The starting design is a 65-residue minibinder that rests a long loop and its second and third helices against a conserved Amycolatopsis marina protein containing a Zn-ribbon-like motif.

The target sequence, which may be one domain of that protein, is: MALTETHKGYHEKMTAAPGEDLSPALALVNTRHRDGDDLPSWLADQTLADSEHDRFQRLREVVRELFLARTESRQPAPSALSELDDVLRVAPGTPALTWAEPPHREWRWLGGTKAERTAAAIAADAIDVLTARGEALAQCPAPGCVKLLLRTHRRRHWCSTRCGDRVRADRHYHRQRP

The starting binder is: NRAYAERLFRKYLREYIEHYRPGAPGRTPHLYRVFLRRYPRVRPREFSEEEFKRLFARAVARYPR

Co-folded model of the target and the binder:
Amino acid sequence: MALTETHKGYHEKMTAAPGEDLSPALALVNTRHRDGDDLPSWLADQTLADSEHDRFQRLREVVRELFLARTESRQPAPSALSELDDVLRVAPGTPALTWAEPPHREWRWLGGTKAERTAAAIAADAIDVLTARGEALAQCPAPGCVKLLLRTHRRRHWCSTRCGDRVRADRHYHRQRP
Amino acid sequence: NRAYAERLFRKYLREYIEHYRPGAPGRTPHLYRVFLRRYPRVRPREFSEEEFKRLFARAVARYPR
């Protein structure tokens, strides 16, 4: 199976929403979509056990609430804020200096299991999105789509070509209704 | 092979370097997985995550932003 690209080809055929390649937090949020839930395959891609499903399902919900609140210019649920903090506290780390060519910054974990570190890394990425990229964060405008995106490209305002087609069809339909 | 992977890496880098903050936890592993999905002929044994990290750090150090 690992040698067959067919299994991964299903998910690689779908174009990632704008920003998913840059943001693992956005990638996790968009594992829930109109046609299903890719969280189990996401866990496998991270080399995380099935037993971690509830952890990452909850993290996905926390991050999605924060992102939605940002796009809607409203206060997020207080529990989402406190849960994000808890995720970070479980797997602490520090910046570190690696003297290589050139010297560069790395992250040094001080604790946490692999799952806890993965969750903390996603929480940290979510903070970066909310604080540095929040103006680019948007909900896909296609009817029925639940995906979010970062408008880091001037060329695309929806999560996929399929959603773009649906936006155009929806606009045409409503223009025809006097 | 390594030379092919490095050429693809440079193409990949142009899309993302201005939007990436080095040293953030988990970012490099994520970008490496994205790279392998984008270029499925690149094999991890021939172009490892550690080599990706090293080349990415070098490129970021040269990027004026």

The binder's loop and second helix gather around target residues E20 to P24 and reach the acidic D125 and D128, while its third helix meets target P102, H104 and E106. All structures and binding outcomes here are computed and would need confirming by experiment.

The first candidate carries R58E, in the third helix, where the arginine lies against target P102. This binder is predicted to engage the target far less tightly than the baseline, at this point the starting design. No reliable bound arrangement emerges, possibly because the new acid is repelled by nearby target E101.

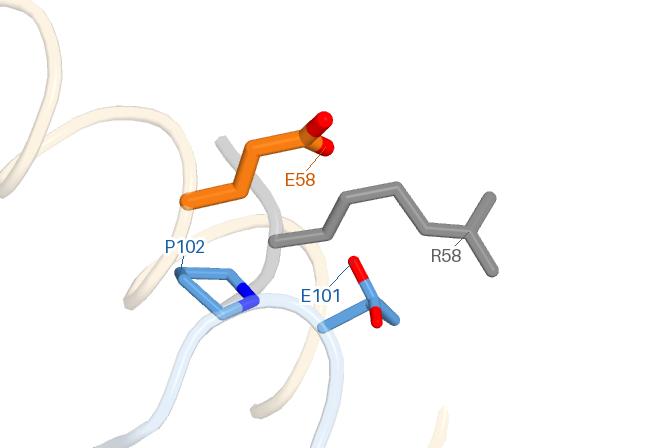
The R58E swap beside target E101 and P102, with the old side chain gray, the new one orange and target residues blue. Dashes in these pictures mark polar contacts in a single prediction; the discussion ignores those that don't recur across predictions.

The next candidate combines G26M in the loop with H30W and R37Y in the second helix. Binder H30 hydrogen-bonds to the backbone of target E20 and D21 and leans on S23 and P24, while binder G26 and R37 graze target A121 and D21, respectively. The modelled association is strongly disfavored relative to the baseline, with no clear placement. Tryptophan may not fit the histidine's site, though any of the swaps could contribute.

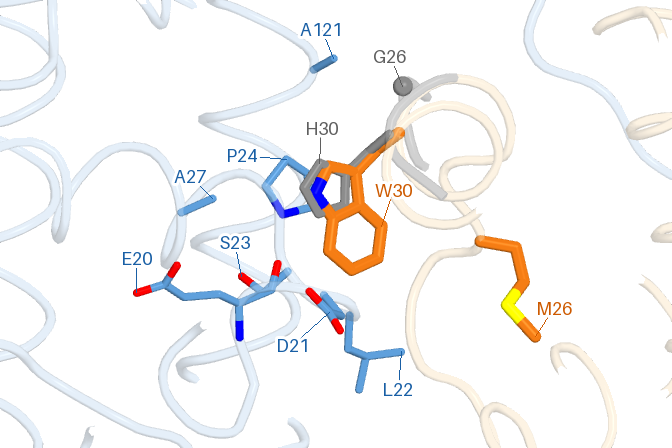
H30W and G26M laid onto the baseline pose, near target E20 to P24 and A121.

Y16S, P25L and K53H come together. In the loop, Y16 hydrogen-bonds to target D21 and rests on L22, and binder P25 nestles among target W107, W109, A121 and A124; in the third helix, K53 pairs with target E106. The variant's predicted grip is much looser than before, and its position is uncertain. Lost side-chain contacts and the loss of proline's rigidity are both plausible causes.

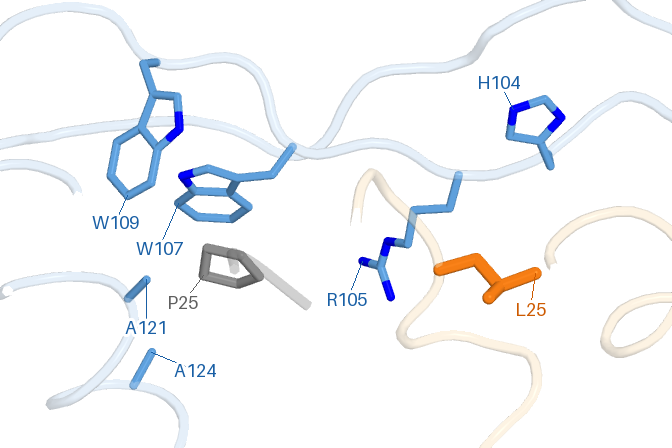
P25L overlaid on the baseline pose, among target W107, W109, A121 and A124.

Another candidate has Y20R and R21K in the loop and L31M in the second helix. Binder Y20 has no lasting target contact, R21 brushes target D128, and binder L31 brushes target D21 and L22. When binding is computed, the variant binds far less strongly than the baseline and has no dependable pose. Such faint original contacts do not explain the loss.

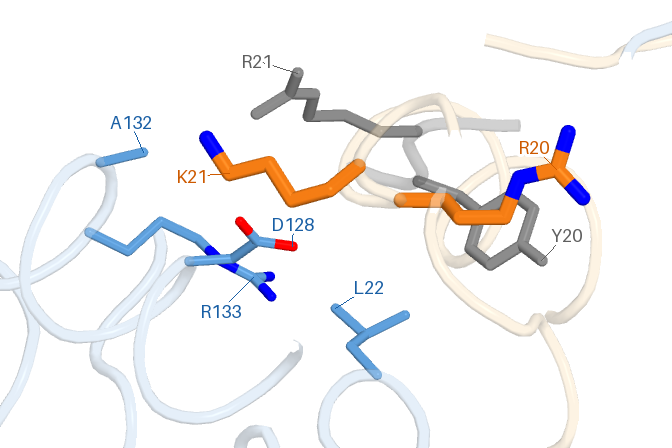
R21K and Y20R with target L22, D128, A132 and R133.

V34A trims a second-helix side chain that sits against target D21. Predicted recognition of the target is about equal to that of the baseline. Alanine still meets D21, suggesting that valine's extra bulk adds little, and the swap is not kept.

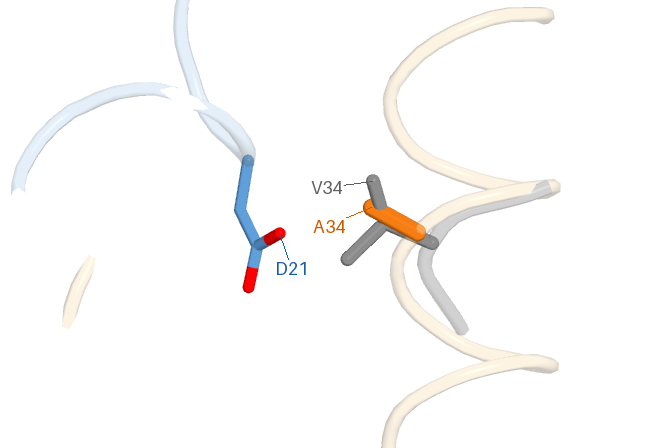
V34A next to target D21.

P25Y, R33Q and V34Y replace the proline beside the target's tryptophans, the arginine that hydrogen-bonds to target Q46, and the valine on target D21. The binder bearing them is expected to engage the target much less tightly than the baseline does. Its contacts cannot be assigned, but tyrosine may be too large for the proline's niche, and glutamine too short to reach Q46.

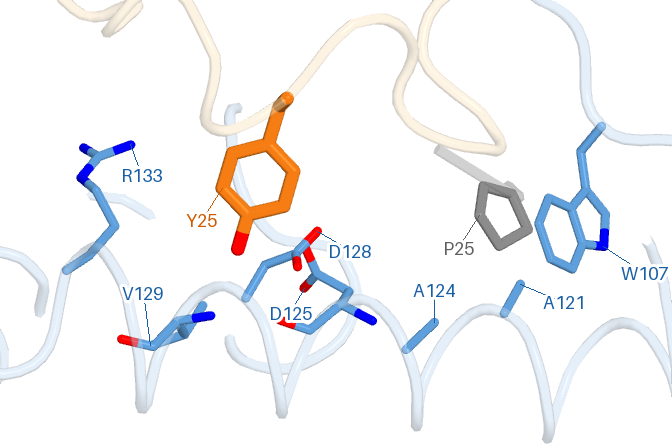
P25Y superimposed on the baseline pose, near target W107, A121, A124 and D125.

Y20F removes the hydroxyl from a loop residue with no stable partner on the target. The computed association is roughly on par with the baseline, which stays in place. Phenylalanine also finds no partner, so the hydroxyl seems dispensable. A hydrogen bond appears between binder E18 and target H153, without evident benefit.

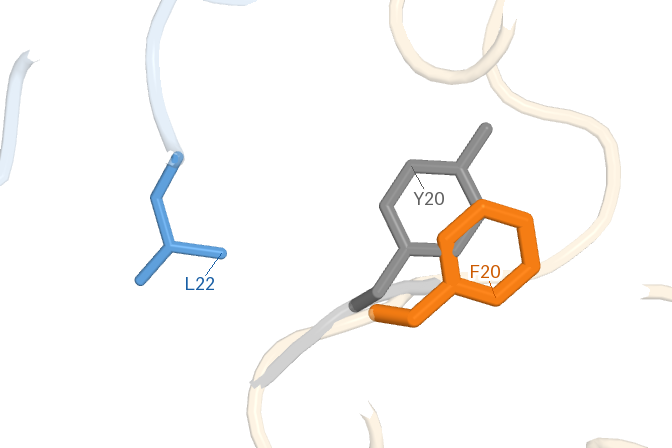
Y20F with target L22.

L31H alters only the leucine that skims target D21 and L22. This variant's modelled grip is far looser than before, and no convincing pose is found. The light original contact does not account for this, although histidine may be a poor replacement for a hydrophobic group near target L22.

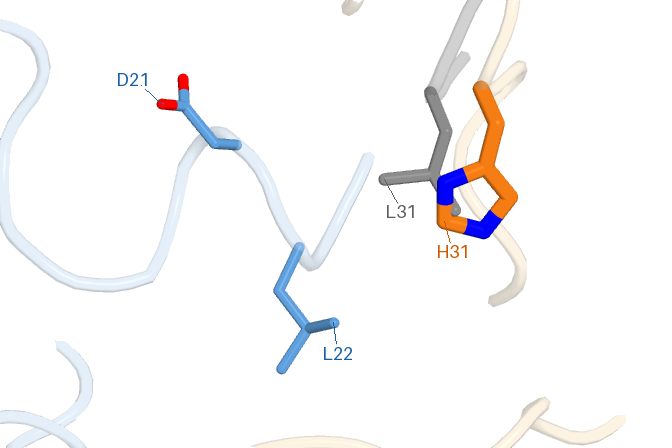
L31H laid onto the baseline pose, beside target D21 and L22.

The following candidate joins Y20W, R27K and L31K. Of the original residues, only R27 in the second helix is closely engaged, forming salt bridges with target D125 and D128. Assessed for binding, the variant is predicted to bind much less strongly than the baseline, and it cannot be placed reliably. A charge at position 31 may be unwelcome beside target L22, but its effect is not separated from the others.

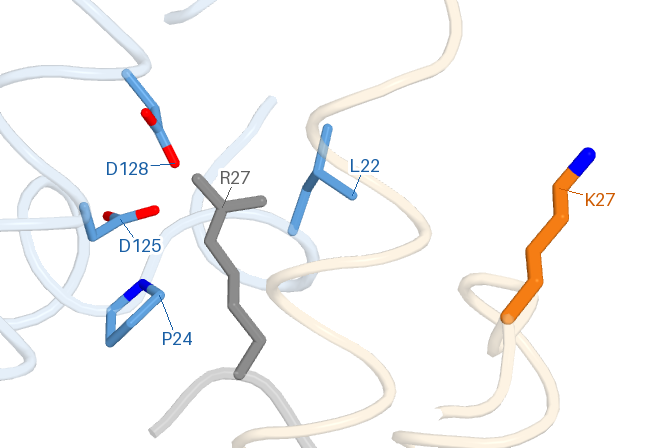
R27K overlaid on the baseline pose, with target L22, P24, D125 and D128.

H19F, A24S and R27L are tried next. In the loop, H19 lies on target L22 and R133, with a backbone hydrogen bond to the latter, and binder A24 grazes target D128; binder R27 holds the salt bridges just described. Predicted recognition is improved over the baseline, and this candidate takes its place. F19 keeps the packing without the hydrogen bond, S24 still grazes target D128, and L27 lightly meets target L22 and P24. Nonpolar groups around that patch may outweigh the lost salt bridges, which are often worth little when exposed to water, but no single swap can be credited.

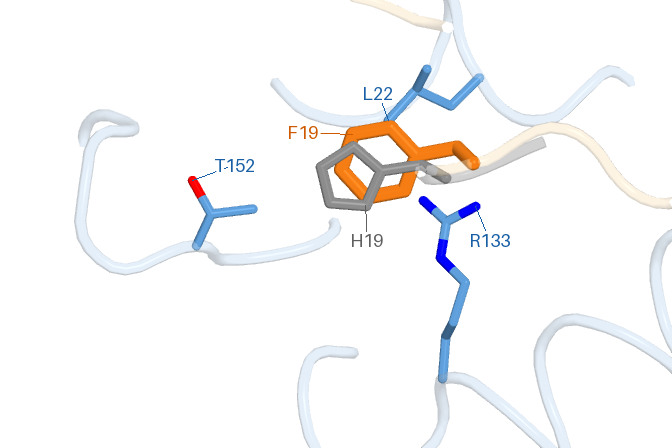
H19F among target L22, R133 and T152.

On this new baseline come L31Y and, in the third helix, F56L and A57N. Binder L31 just reaches target D21, binder F56 has no persistent contact, and A57 rests on target H104. The resulting binder is predicted to engage the target more tightly, and all three swaps are carried forward. Y31 lies against target L22 and hydrogen-bonds to its backbone, while N57 adds a hydrogen bond to its packing with target H104. Binder L56 remains unengaged, and L27 settles onto target P24. Packing combined with hydrogen bonding plausibly underlies the shared gain.

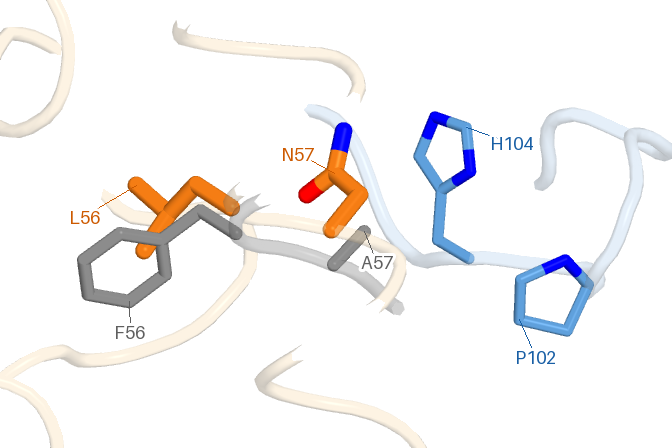
A57N and F56L near target P102 and H104.

E15H, L27N and R58S change an unengaged loop glutamate, the leucine on target P24, and an arginine now only skimming target E101 and P102. The predicted association is heavily disfavored relative to the baseline. Binder H15 grazes target L22, N27 scarcely reaches target P24 and D125, and S58 keeps the arginine's faint contacts. Binder S24 gains a hydrogen bond to target D128, but binder R21 loses the salt bridges it makes in the baseline with target D125 and D128, and H30 loses its bond to the target D21 backbone. Weaker nonpolar packing against P24 may be part of the cost.

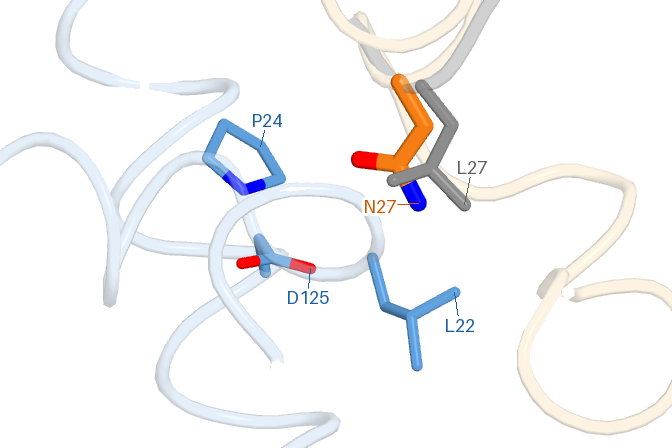
L27N with target L22, P24 and D125.

Next are S24F, Y31Q and R37L. In the baseline, S24 brushes target D128, Y31 holds target L22, and R37 forms a salt bridge with target D45. The variant's expected grip is much looser than before, with no trustworthy pose. Losing the aromatic ring or the charge pair could be responsible, as could crowding by phenylalanine.

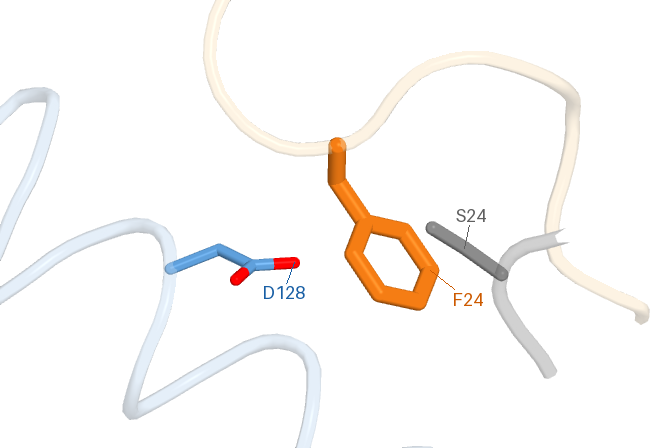
S24F superimposed on the baseline pose, beside target D128.

H30I replaces only the histidine that bonds to the backbone of target E20 and D21 and lies over S23 and P24. In the computed assessment, this variant binds far less strongly than the baseline, and its placement is unresolved. Isoleucine's branched side chain cannot form hydrogen bonds, which suggests that the site depends on histidine's compact, polar ring.

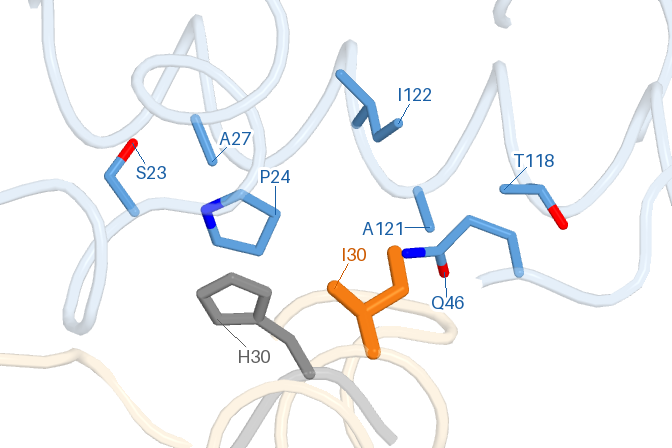
H30I with target residues including S23, P24, A27 and Q46.

V34Y, now alone, enlarges the side chain resting on target D21. Modelled recognition is about the same as that of the baseline, so valine stays. Tyrosine covers target E20 as well as D21, while the binder loses the R21 salt bridges and the H30 bond to target D21. Added packing may offset these losses, or those bonds may simply matter little.

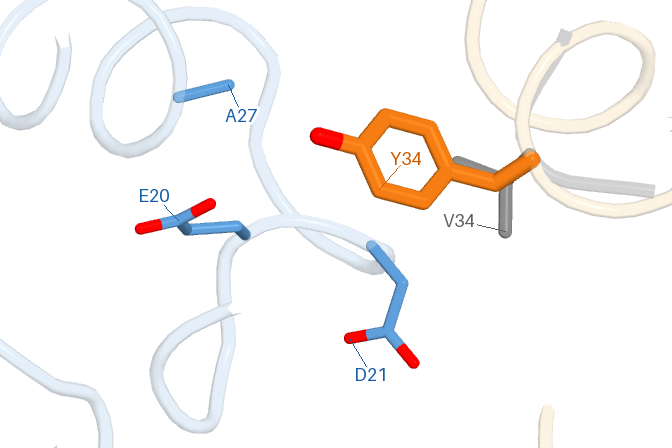
V34Y near target E20, D21 and A27.

Y16R exchanges the loop tyrosine that hydrogen-bonds to target D21 and lies against both D21 and L22. The binder bearing it is predicted to engage the target more tightly than the baseline does, and the swap is kept. Arginine preserves the packing and forms a salt bridge with D21, probably because its long chain can lie along the surface while presenting a positive tip. The gain comes although binder R21 lets go of target D125 and H30 of the target D21 backbone.

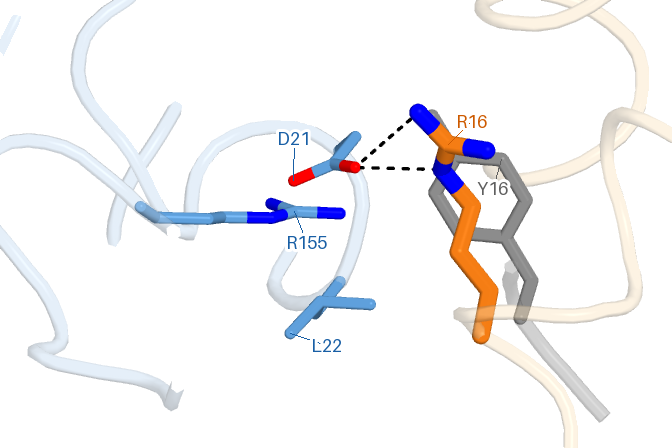
Y16R with target D21, L22 and R155.

The best design overall carries Y16R, H19F, A24S, R27L, L31Y, F56L and A57N. It has a confidently modelled interface and is predicted to bind far better than the starting design.

Its sequence is: NRAYAERLFRKYLRERIEFYRPGSPGLTPHYYRVFLRRYPRVRPREFSEEEFKRLLNRAVARYPR

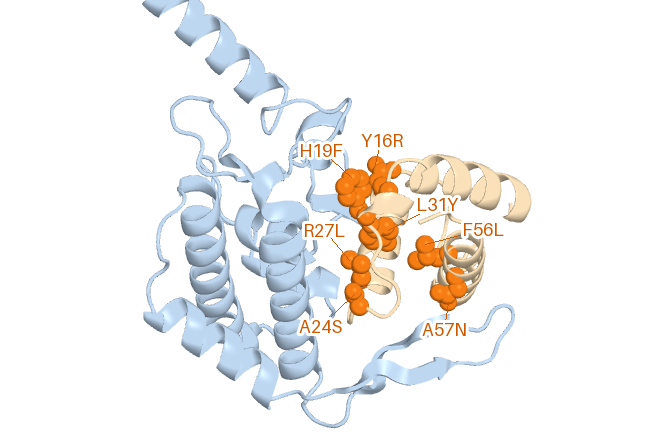
The final complex, with the target pale blue, the binder pale orange and side chains that differ from the start as orange spheres.

The predictions favor a binder that surrounds target E20 to P24 with complementary chemistry: arginine at binder position 16 for target D21, and histidine at 30 for the neighboring backbone. Single swaps support both choices. Grouped swaps support aromatic side chains at binder positions 19 and 31 against target L22, leucine at 27 against target P24, and asparagine at 57 for target H104. The favored binder also retains a compact P25 beside the target's tryptophans, and basic R21, R37 and K53 opposite target D128, D45 and E106.

Binder position 34 accepts small or large side chains, and position 20 can do without its hydroxyl. The predictions disfavor glutamate at 58, isoleucine at 30 and histidine at 31 and, less certainly, larger replacements for the proline at 25.